Side-chain changes in a minibinder against a bacterial endoribonuclease

The target is a bacterial endoribonuclease, or possibly one domain of it. Its binding site consists mostly of loops, with a little strand at one edge, and the binder is a helical miniprotein of 64 residues.

Target sequence: MQKEIVYSDRAPEPGPYSQAIKYGNLVFVSGQTSDDPVTHEPVKDSVASQTQRILTHIQYILEAAGSGLEKVLKVNVYLSEWEHKKEMNTVYQKFFPHDPPARIAMAVKGLDAGLDVEIDCIAGC

Starting binder: GNQAEMDSFSPKDQVRFYVAEAAKRLGRPLTPTERARVRQAVWGAIEQKLTVEQARRLIREALQ

Co-folded model of the target and the binder:
């Protein structure tokens, strides 16, 4: 069984890695940050807006893999400050309203481009 | 583009440039696998400070 490289032109161009890898019935999505999907530049606005943008990127990447948000199994959330968790959650709950996936959230020393939120996930398909 | 102009672009913009160039040469969009091969070649070329001509050679080889 070979890994399949996933790419969506509706999500930002990745760095030296794939947006996602599909292997069997699992999809592994790389950490997404608040990048503009057209310019591919970071957008450091509110934590809520950054979270909205990130989860939309993940949705598009999952769709390109034949998956969807409803099939997400595990989410990892990385925050620049723990105090951002509440605002992040207000948006997160809108994307995972039913039977939410397993999750960990943590504050980290820093994120790319000084952004405030990064999220990766694993989904079925 | 010339070497100096290309060197002023971000790595992601360089990837987008070379992907578009390769797609034009092939007459079709690249598959996700082909795009990933171009991306790897471009990031490698940047790290090694290769010329545009050297990067194009690596890309052609990666897409064969």
């Amino acid at each position: 069984m070979q890994k399949e490289i996933v790419y969506s032109d509706r999500a930002p161009e990745p760095g030296p890695y794939s947006q996602a890898i599909k292997y069997g019935n699992l999809v592994f999505v790389s950490g997404q940050t608040s990048d503009d999907p057209v310019t591919h530049e970071p957008v450091k606005d509110s934590v809520a807006s950054q979270t909205q943008r990130i989860l939309t990127h993940i949705q598009y990447i999952l769709e390109a893999a034949g998956s969807g948000l409803e099939k997400v199994l595990k989410v990892n959330v990385y925050l620049s400050e723990w105090e951002h968790k509440k605002e992040m959650n207000t948006v997160y709950q809108k994307f995972f309203p039913h039977d939410p996936p397993a999750r960990i959230a943590m504050a980290v020393k820093g994120l790319d481009a000084g952004l405030d939120v990064e999220i990766d996930c694993i989904a079925g398909c | 583009g010339n070497q100096a102009e290309m060197d002023s672009f971000s790595p992601k913009d360089q990837v987008r440039f070379y992907v578009a160039e390769a797609a034009k040469r092939l007459g079709r969009p690249l598959t996700p696998t082909e795009r990933a091969r171009v991306r790897q070649a471009v990031w490698g070329a940047i790290e090694q400070k290769l010329t545009v001509e050297q990067a194009r050679r690596l890309i052609r080889e990666a897409l064969q």

On the target, the site takes in Ile5 on the strand, nearby Tyr7, a loop running from Glu13 to Ser18, and another loop region bearing Asp35, Thr39, His40 and Glu41. Every structure and effect on binding here is a computed estimate, not a measurement. Each round makes one mutation in the best design so far, called the reference, and is judged against it.

Round 1 changes arginine 16 to asparagine in the binder's second helix, where the arginine rests against target His40. Does this cost us anything in binding?

Prediction: Yes, a great deal. The variant cannot be placed on the target with confidence, so it offers no contacts to read. Asparagine may lack the nonpolar surface that arginine's long stem supplies.

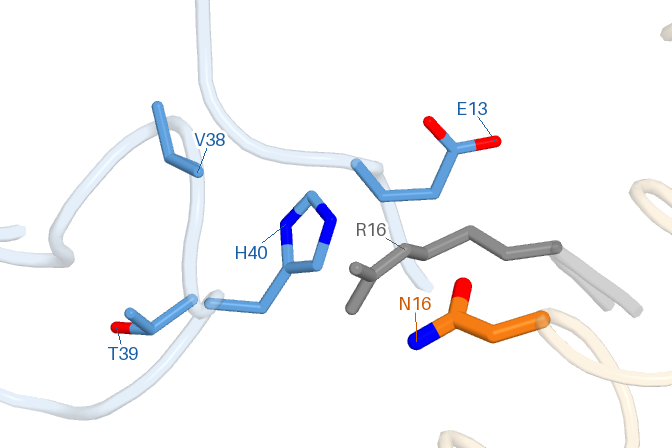
Arginine 16 to asparagine, with the old side chain gray, the new one orange and target Glu13, Val38, Thr39 and His40 blue. The close-ups each come from a single predicted structure, whose polar contacts are dashed; the text follows the consensus of the predictions, so the two can differ.

Round 2 changes arginine 35 to leucine in the third helix. The arginine lies against target Tyr7, hydrogen-bonds to it and forms a salt bridge with target Glu13. Is this a gain-of-affinity mutation?

Prediction: No, affinity falls sharply. No reliable binding arrangement emerges, plausibly because leucine can replace neither the charge nor the hydrogen bond.

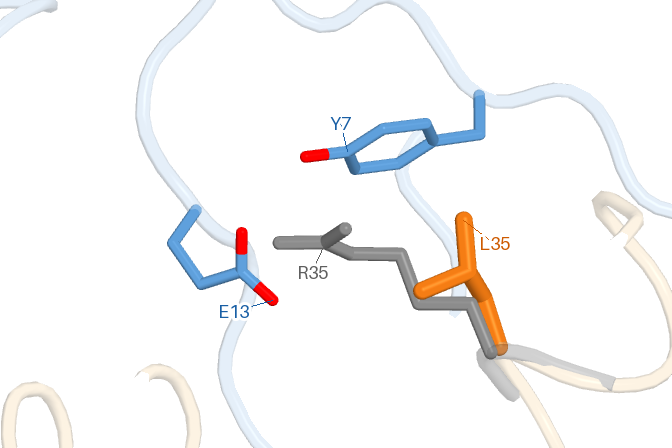
Arginine 35 to leucine, beside target Tyr7 and Glu13.

Round 3 changes alanine 36 to isoleucine, where the third helix touches target Ile5. Does this impair binding?

Prediction: Yes, severely. The binder's position becomes uncertain. A branched side chain may be too bulky for a spot that suits alanine's single methyl group.

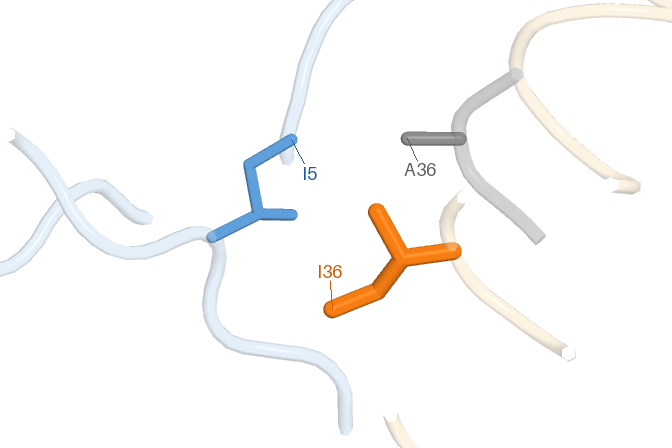
Alanine 36 to isoleucine, beside target Ile5.

Round 4 changes alanine 36 to methionine, at the same contact with target Ile5. Does this weaken or strengthen the binder's grip?

Prediction: It weakens it greatly, again leaving no trustworthy model of the complex. Methionine is flexible and unbranched, so size is the likelier problem for both replacements.

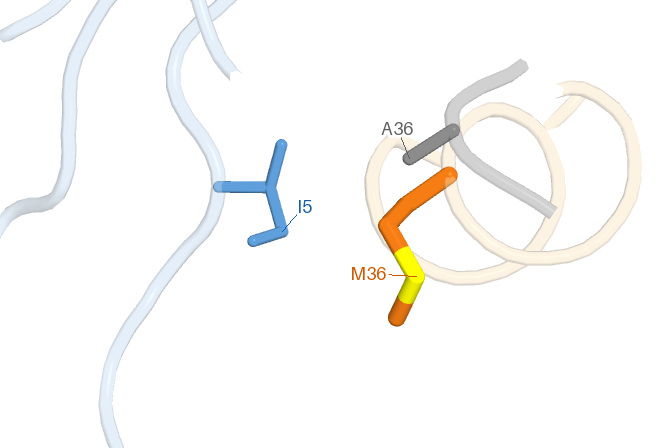
Alanine 36 to methionine, beside target Ile5.

Round 5 changes aspartate 13 to arginine in the binder's second helix. The aspartate sits close to target Glu41. Would you expect this to destabilise the complex?

Prediction: No, the complex is likely stabilised, and this variant becomes the reference. Binder Arg13 has no lasting partner on the target, so the benefit probably comes from removing repulsion between two negative charges. Elsewhere, binder Pro32 gains a contact with target Ile5.

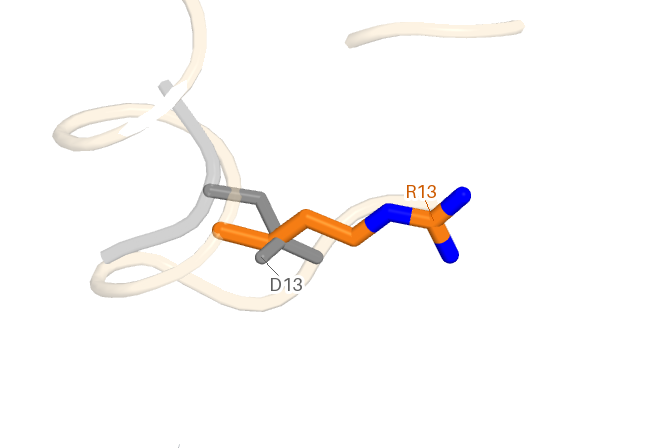
Aspartate 13 to arginine, with no target residue near enough to draw.

Round 6 changes tryptophan 43 to threonine in the third helix, where the tryptophan covers target Gly15 and Pro16. True or false: this makes a weaker binder.

Prediction: True, far weaker. The binder has no convincing placement. Glycine leaves the loop's backbone exposed beside the proline ring, a surface that probably suits a broad aromatic group much better than a small polar one.

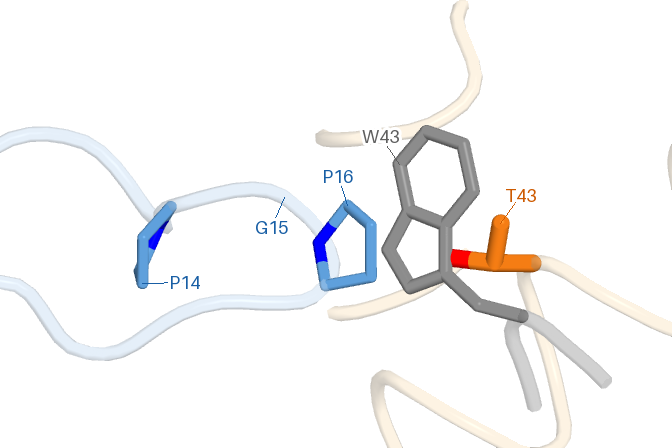
Tryptophan 43 to threonine, beside target Pro14, Gly15 and Pro16.

Round 7 changes valine 15 to alanine in the second helix. The valine leans on target Glu13. Does the mutation cost us any binding?

Prediction: Yes, binding drops. Alanine makes no consistent contact, and a new salt bridge between binder Arg16 and target Glu13 does not make up the difference. Valine's extra carbons seem useful for packing against the glutamate.

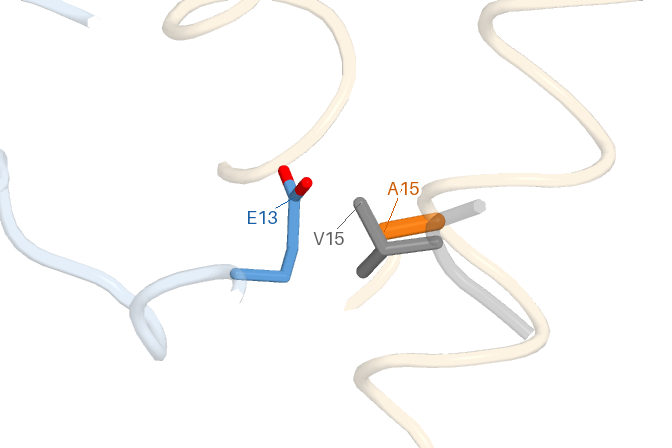
Valine 15 to alanine, beside target Glu13.

Round 8 changes arginine 16 to valine. In the current reference, this arginine both touches and hydrogen-bonds to target His40. Is this a gain-of-affinity mutation?

Prediction: Yes, affinity improves, and Val16 joins Arg13 in the reference. Valine gives up the hydrogen bond but nestles against target Glu13 and His40. Together with the asparagine result, this suggests that nonpolar packing matters more here than hydrogen bonding.

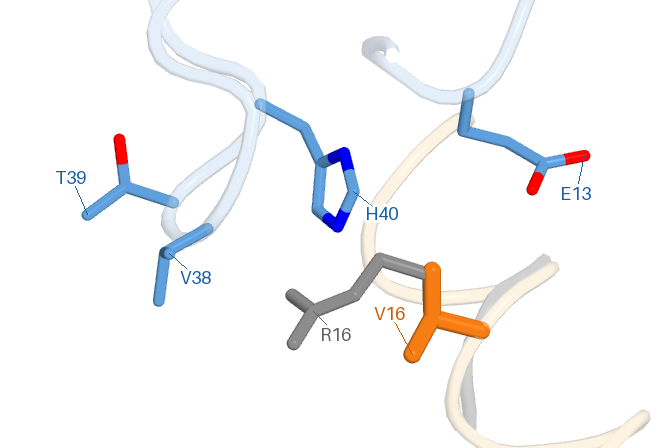
Arginine 16 to valine, among target Glu13, Val38, Thr39 and His40.

Round 9 changes phenylalanine 9 to leucine, at a binder loop position with no persistent target contact. Does this impair binding?

Prediction: No, binding is left about the same. Leucine also stays clear of the target, which probably explains the indifference. The reference keeps Phe9.

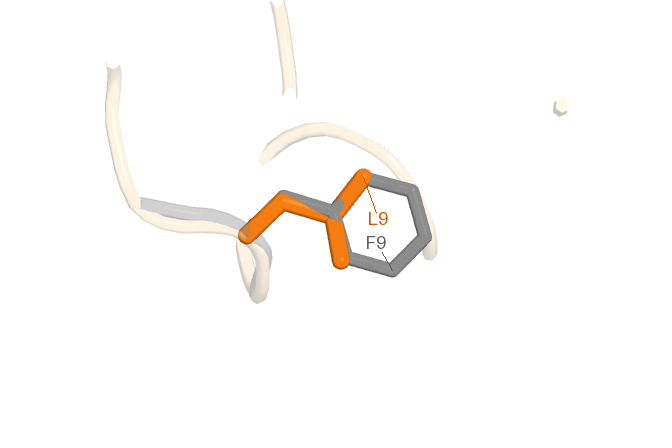
Phenylalanine 9 to leucine, with no target residue close enough to show.

Round 10 changes glutamine 40 to methionine in the third helix. The glutamine has no regular partner on the target. Does this weaken or strengthen the grip?

Prediction: It strengthens it, and Met40 is carried into the reference. The methionine settles against target Pro16, while binder Arg39 gains a hydrogen bond to the backbone of target Tyr17. A flexible hydrophobic side chain likely helps by covering more of the proline ring.

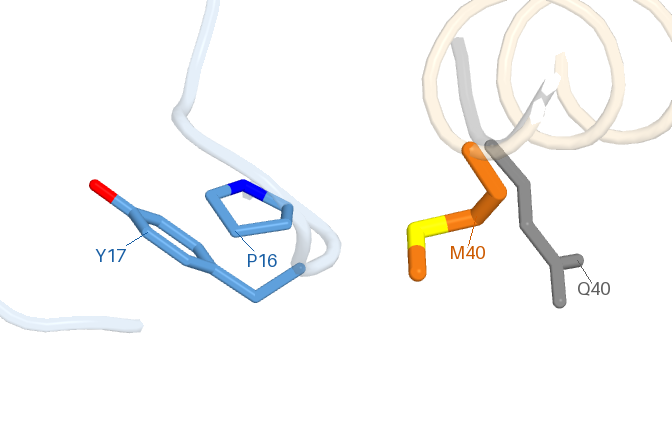
Glutamine 40 to methionine, beside target Pro16 and Tyr17.

Round 11 changes tryptophan 43 to methionine, returning to the ring that lies over target Gly15 and Pro16. Would you expect this to destabilise the complex?

Prediction: Yes, the complex is likely destabilised. Methionine reaches target Gly15 but loses Pro16, although binder Arg39 adds a hydrogen bond to the backbone of that glycine. A slender chain apparently covers the loop less well than a broad ring.

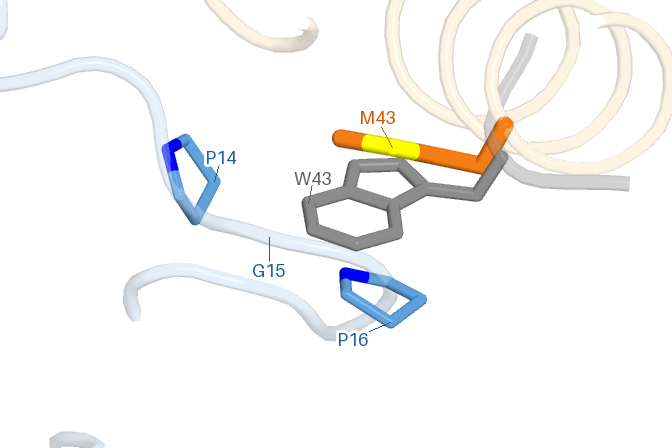
Tryptophan 43 to methionine, beside target Pro14, Gly15 and Pro16.

Round 12 changes proline 32 to aspartate in the third helix, where the proline contacts target Ile5 and Tyr7. True or false: this weakens binding.

Prediction: True, it becomes weaker. Aspartate still touches target Tyr7 and hydrogen-bonds to its backbone, but leaves Ile5. Binder Arg39 also loses its bond to target Tyr17. Placing a charge beside this largely nonpolar patch may cost more than the new hydrogen bond returns.

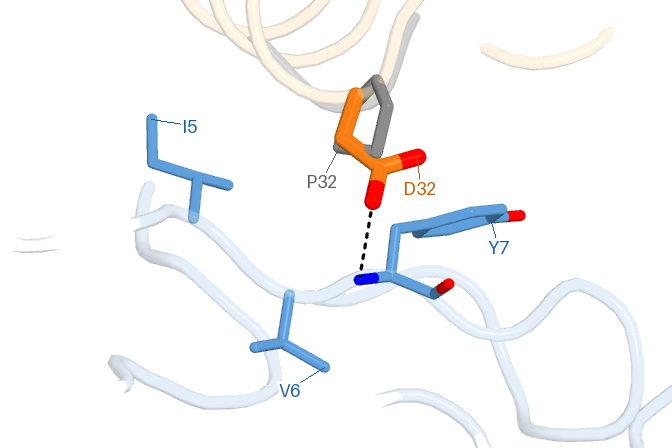
Proline 32 to aspartate, beside target Ile5, Val6 and Tyr7.

Round 13 changes arginine 35 to tyrosine, replacing the side chain that links target Tyr7 and Glu13. Does this cost us anything in binding?

Prediction: Yes, the loss is large. Tyrosine touches and hydrogen-bonds to both residues, but cannot form the salt bridge. Binder Pro32 also parts from target Tyr7, and binder Arg39 loses its bond to target Tyr17. With leucine faring badly too, positive charge looks important here.

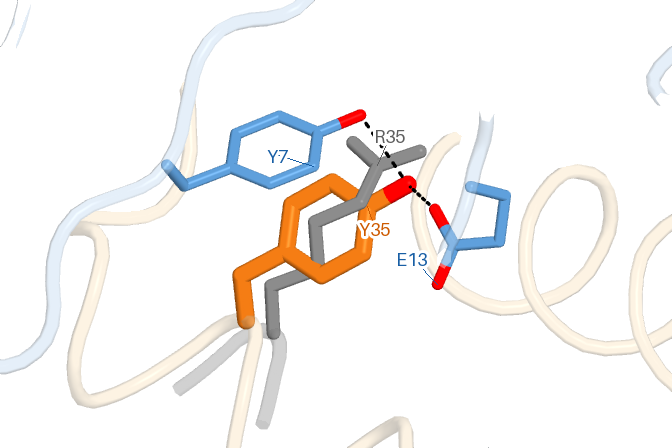
Arginine 35 to tyrosine, beside target Tyr7 and Glu13.

Round 14 changes tryptophan 43 to leucine, again over target Gly15 and Pro16. Does this mutation gain affinity?

Prediction: No, it reduces affinity. Leucine keeps both contacts, and binder Arg39 gains a hydrogen bond to the backbone of target Gly15, but binder Lys12 slips off target Pro14. The contacts alone do not clearly explain the drop. Leucine and methionine may preserve part of tryptophan's nonpolar coverage, and threonine much less.

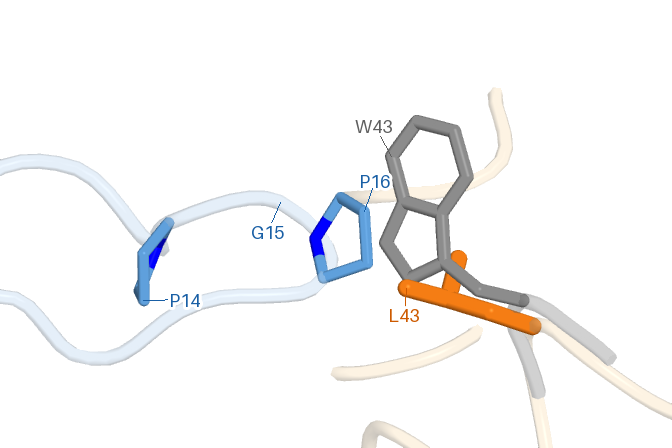
Tryptophan 43 to leucine, beside target Pro14, Gly15 and Pro16.

Round 15 changes arginine 39 to valine in the third helix. On the target, this arginine forms a salt bridge with Glu13, lies along Pro14 and hydrogen-bonds to the Tyr17 backbone. Does the mutation impair binding?

Prediction: Yes, badly. Valine only grazes target Glu13 and Gly15. Binder Lys12, Val16 and Pro32 also lose their packing against target Pro14, Glu13 and Tyr7, respectively. Arginine's reach and charge appear to help seat the whole interface.

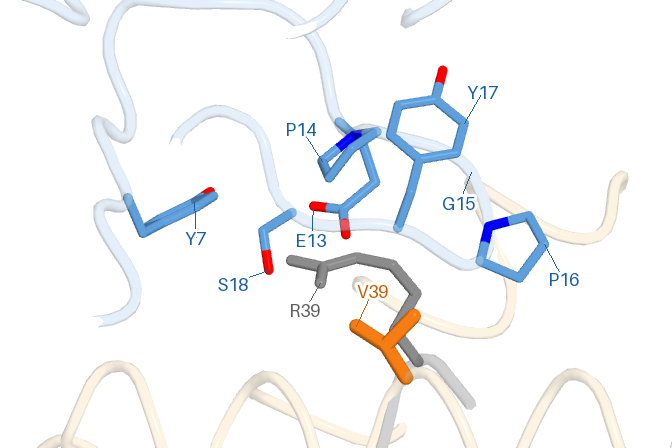
Arginine 39 to valine, with target Tyr7 and the loop from Glu13 to Ser18.

Round 16 changes proline 32 to isoleucine, at the contact with target Ile5 and Tyr7. Does this weaken or strengthen the grip?

Prediction: Neither, the grip is essentially unchanged, and the reference keeps Pro32. Isoleucine holds both contacts, though binder Ala36 leaves target Ile5 and binder Arg39 loses its bond to target Tyr17. That bond therefore seems dispensable, which points to charge or lost nonpolar packing as aspartate's problem at this position.

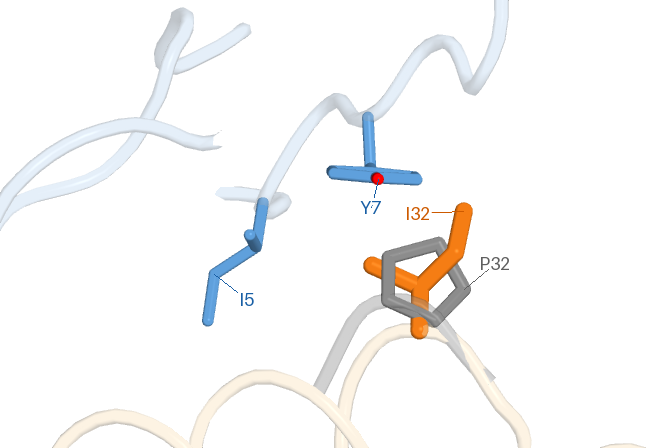
Proline 32 to isoleucine, beside target Ile5 and Tyr7.

The best design of the series combines aspartate 13 to arginine, arginine 16 to valine and glutamine 40 to methionine. It is predicted to bind far better than the start, with a confidently modelled interface.

Final binder: GNQAEMDSFSPKRQVVFYVAEAAKRLGRPLTPTERARVRMAVWGAIEQKLTVEQARRLIREALQ

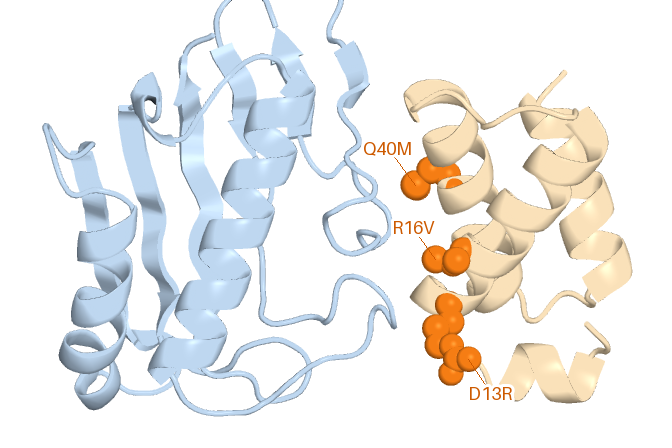
The whole final complex, with the target pale blue, the binder pale orange and the side chains that differ from the start as orange spheres.

Against this target, the predictions favor a binder that surrounds target Glu13, with Arg35 and Arg39 supplying positive charge and Val15 and Val16 supplying compact nonpolar packing. They favor a broad aromatic side chain at binder position 43 over target Gly15 and Pro16, helped by methionine at position 40. Facing target Ile5 and Tyr7, they prefer proline or isoleucine at binder position 32 and a small alanine at 36. In the final model, binder Lys12 also forms a salt bridge with target Asp35 and binder Ser10 hydrogen-bonds to target Glu41, though no round tests either position.

The same predictions argue against a negative charge at binder positions 13 or 32, a short polar side chain at 16, extra bulk at 36, smaller side chains at 15 or 43, and uncharged replacements for the arginines at 35 and 39.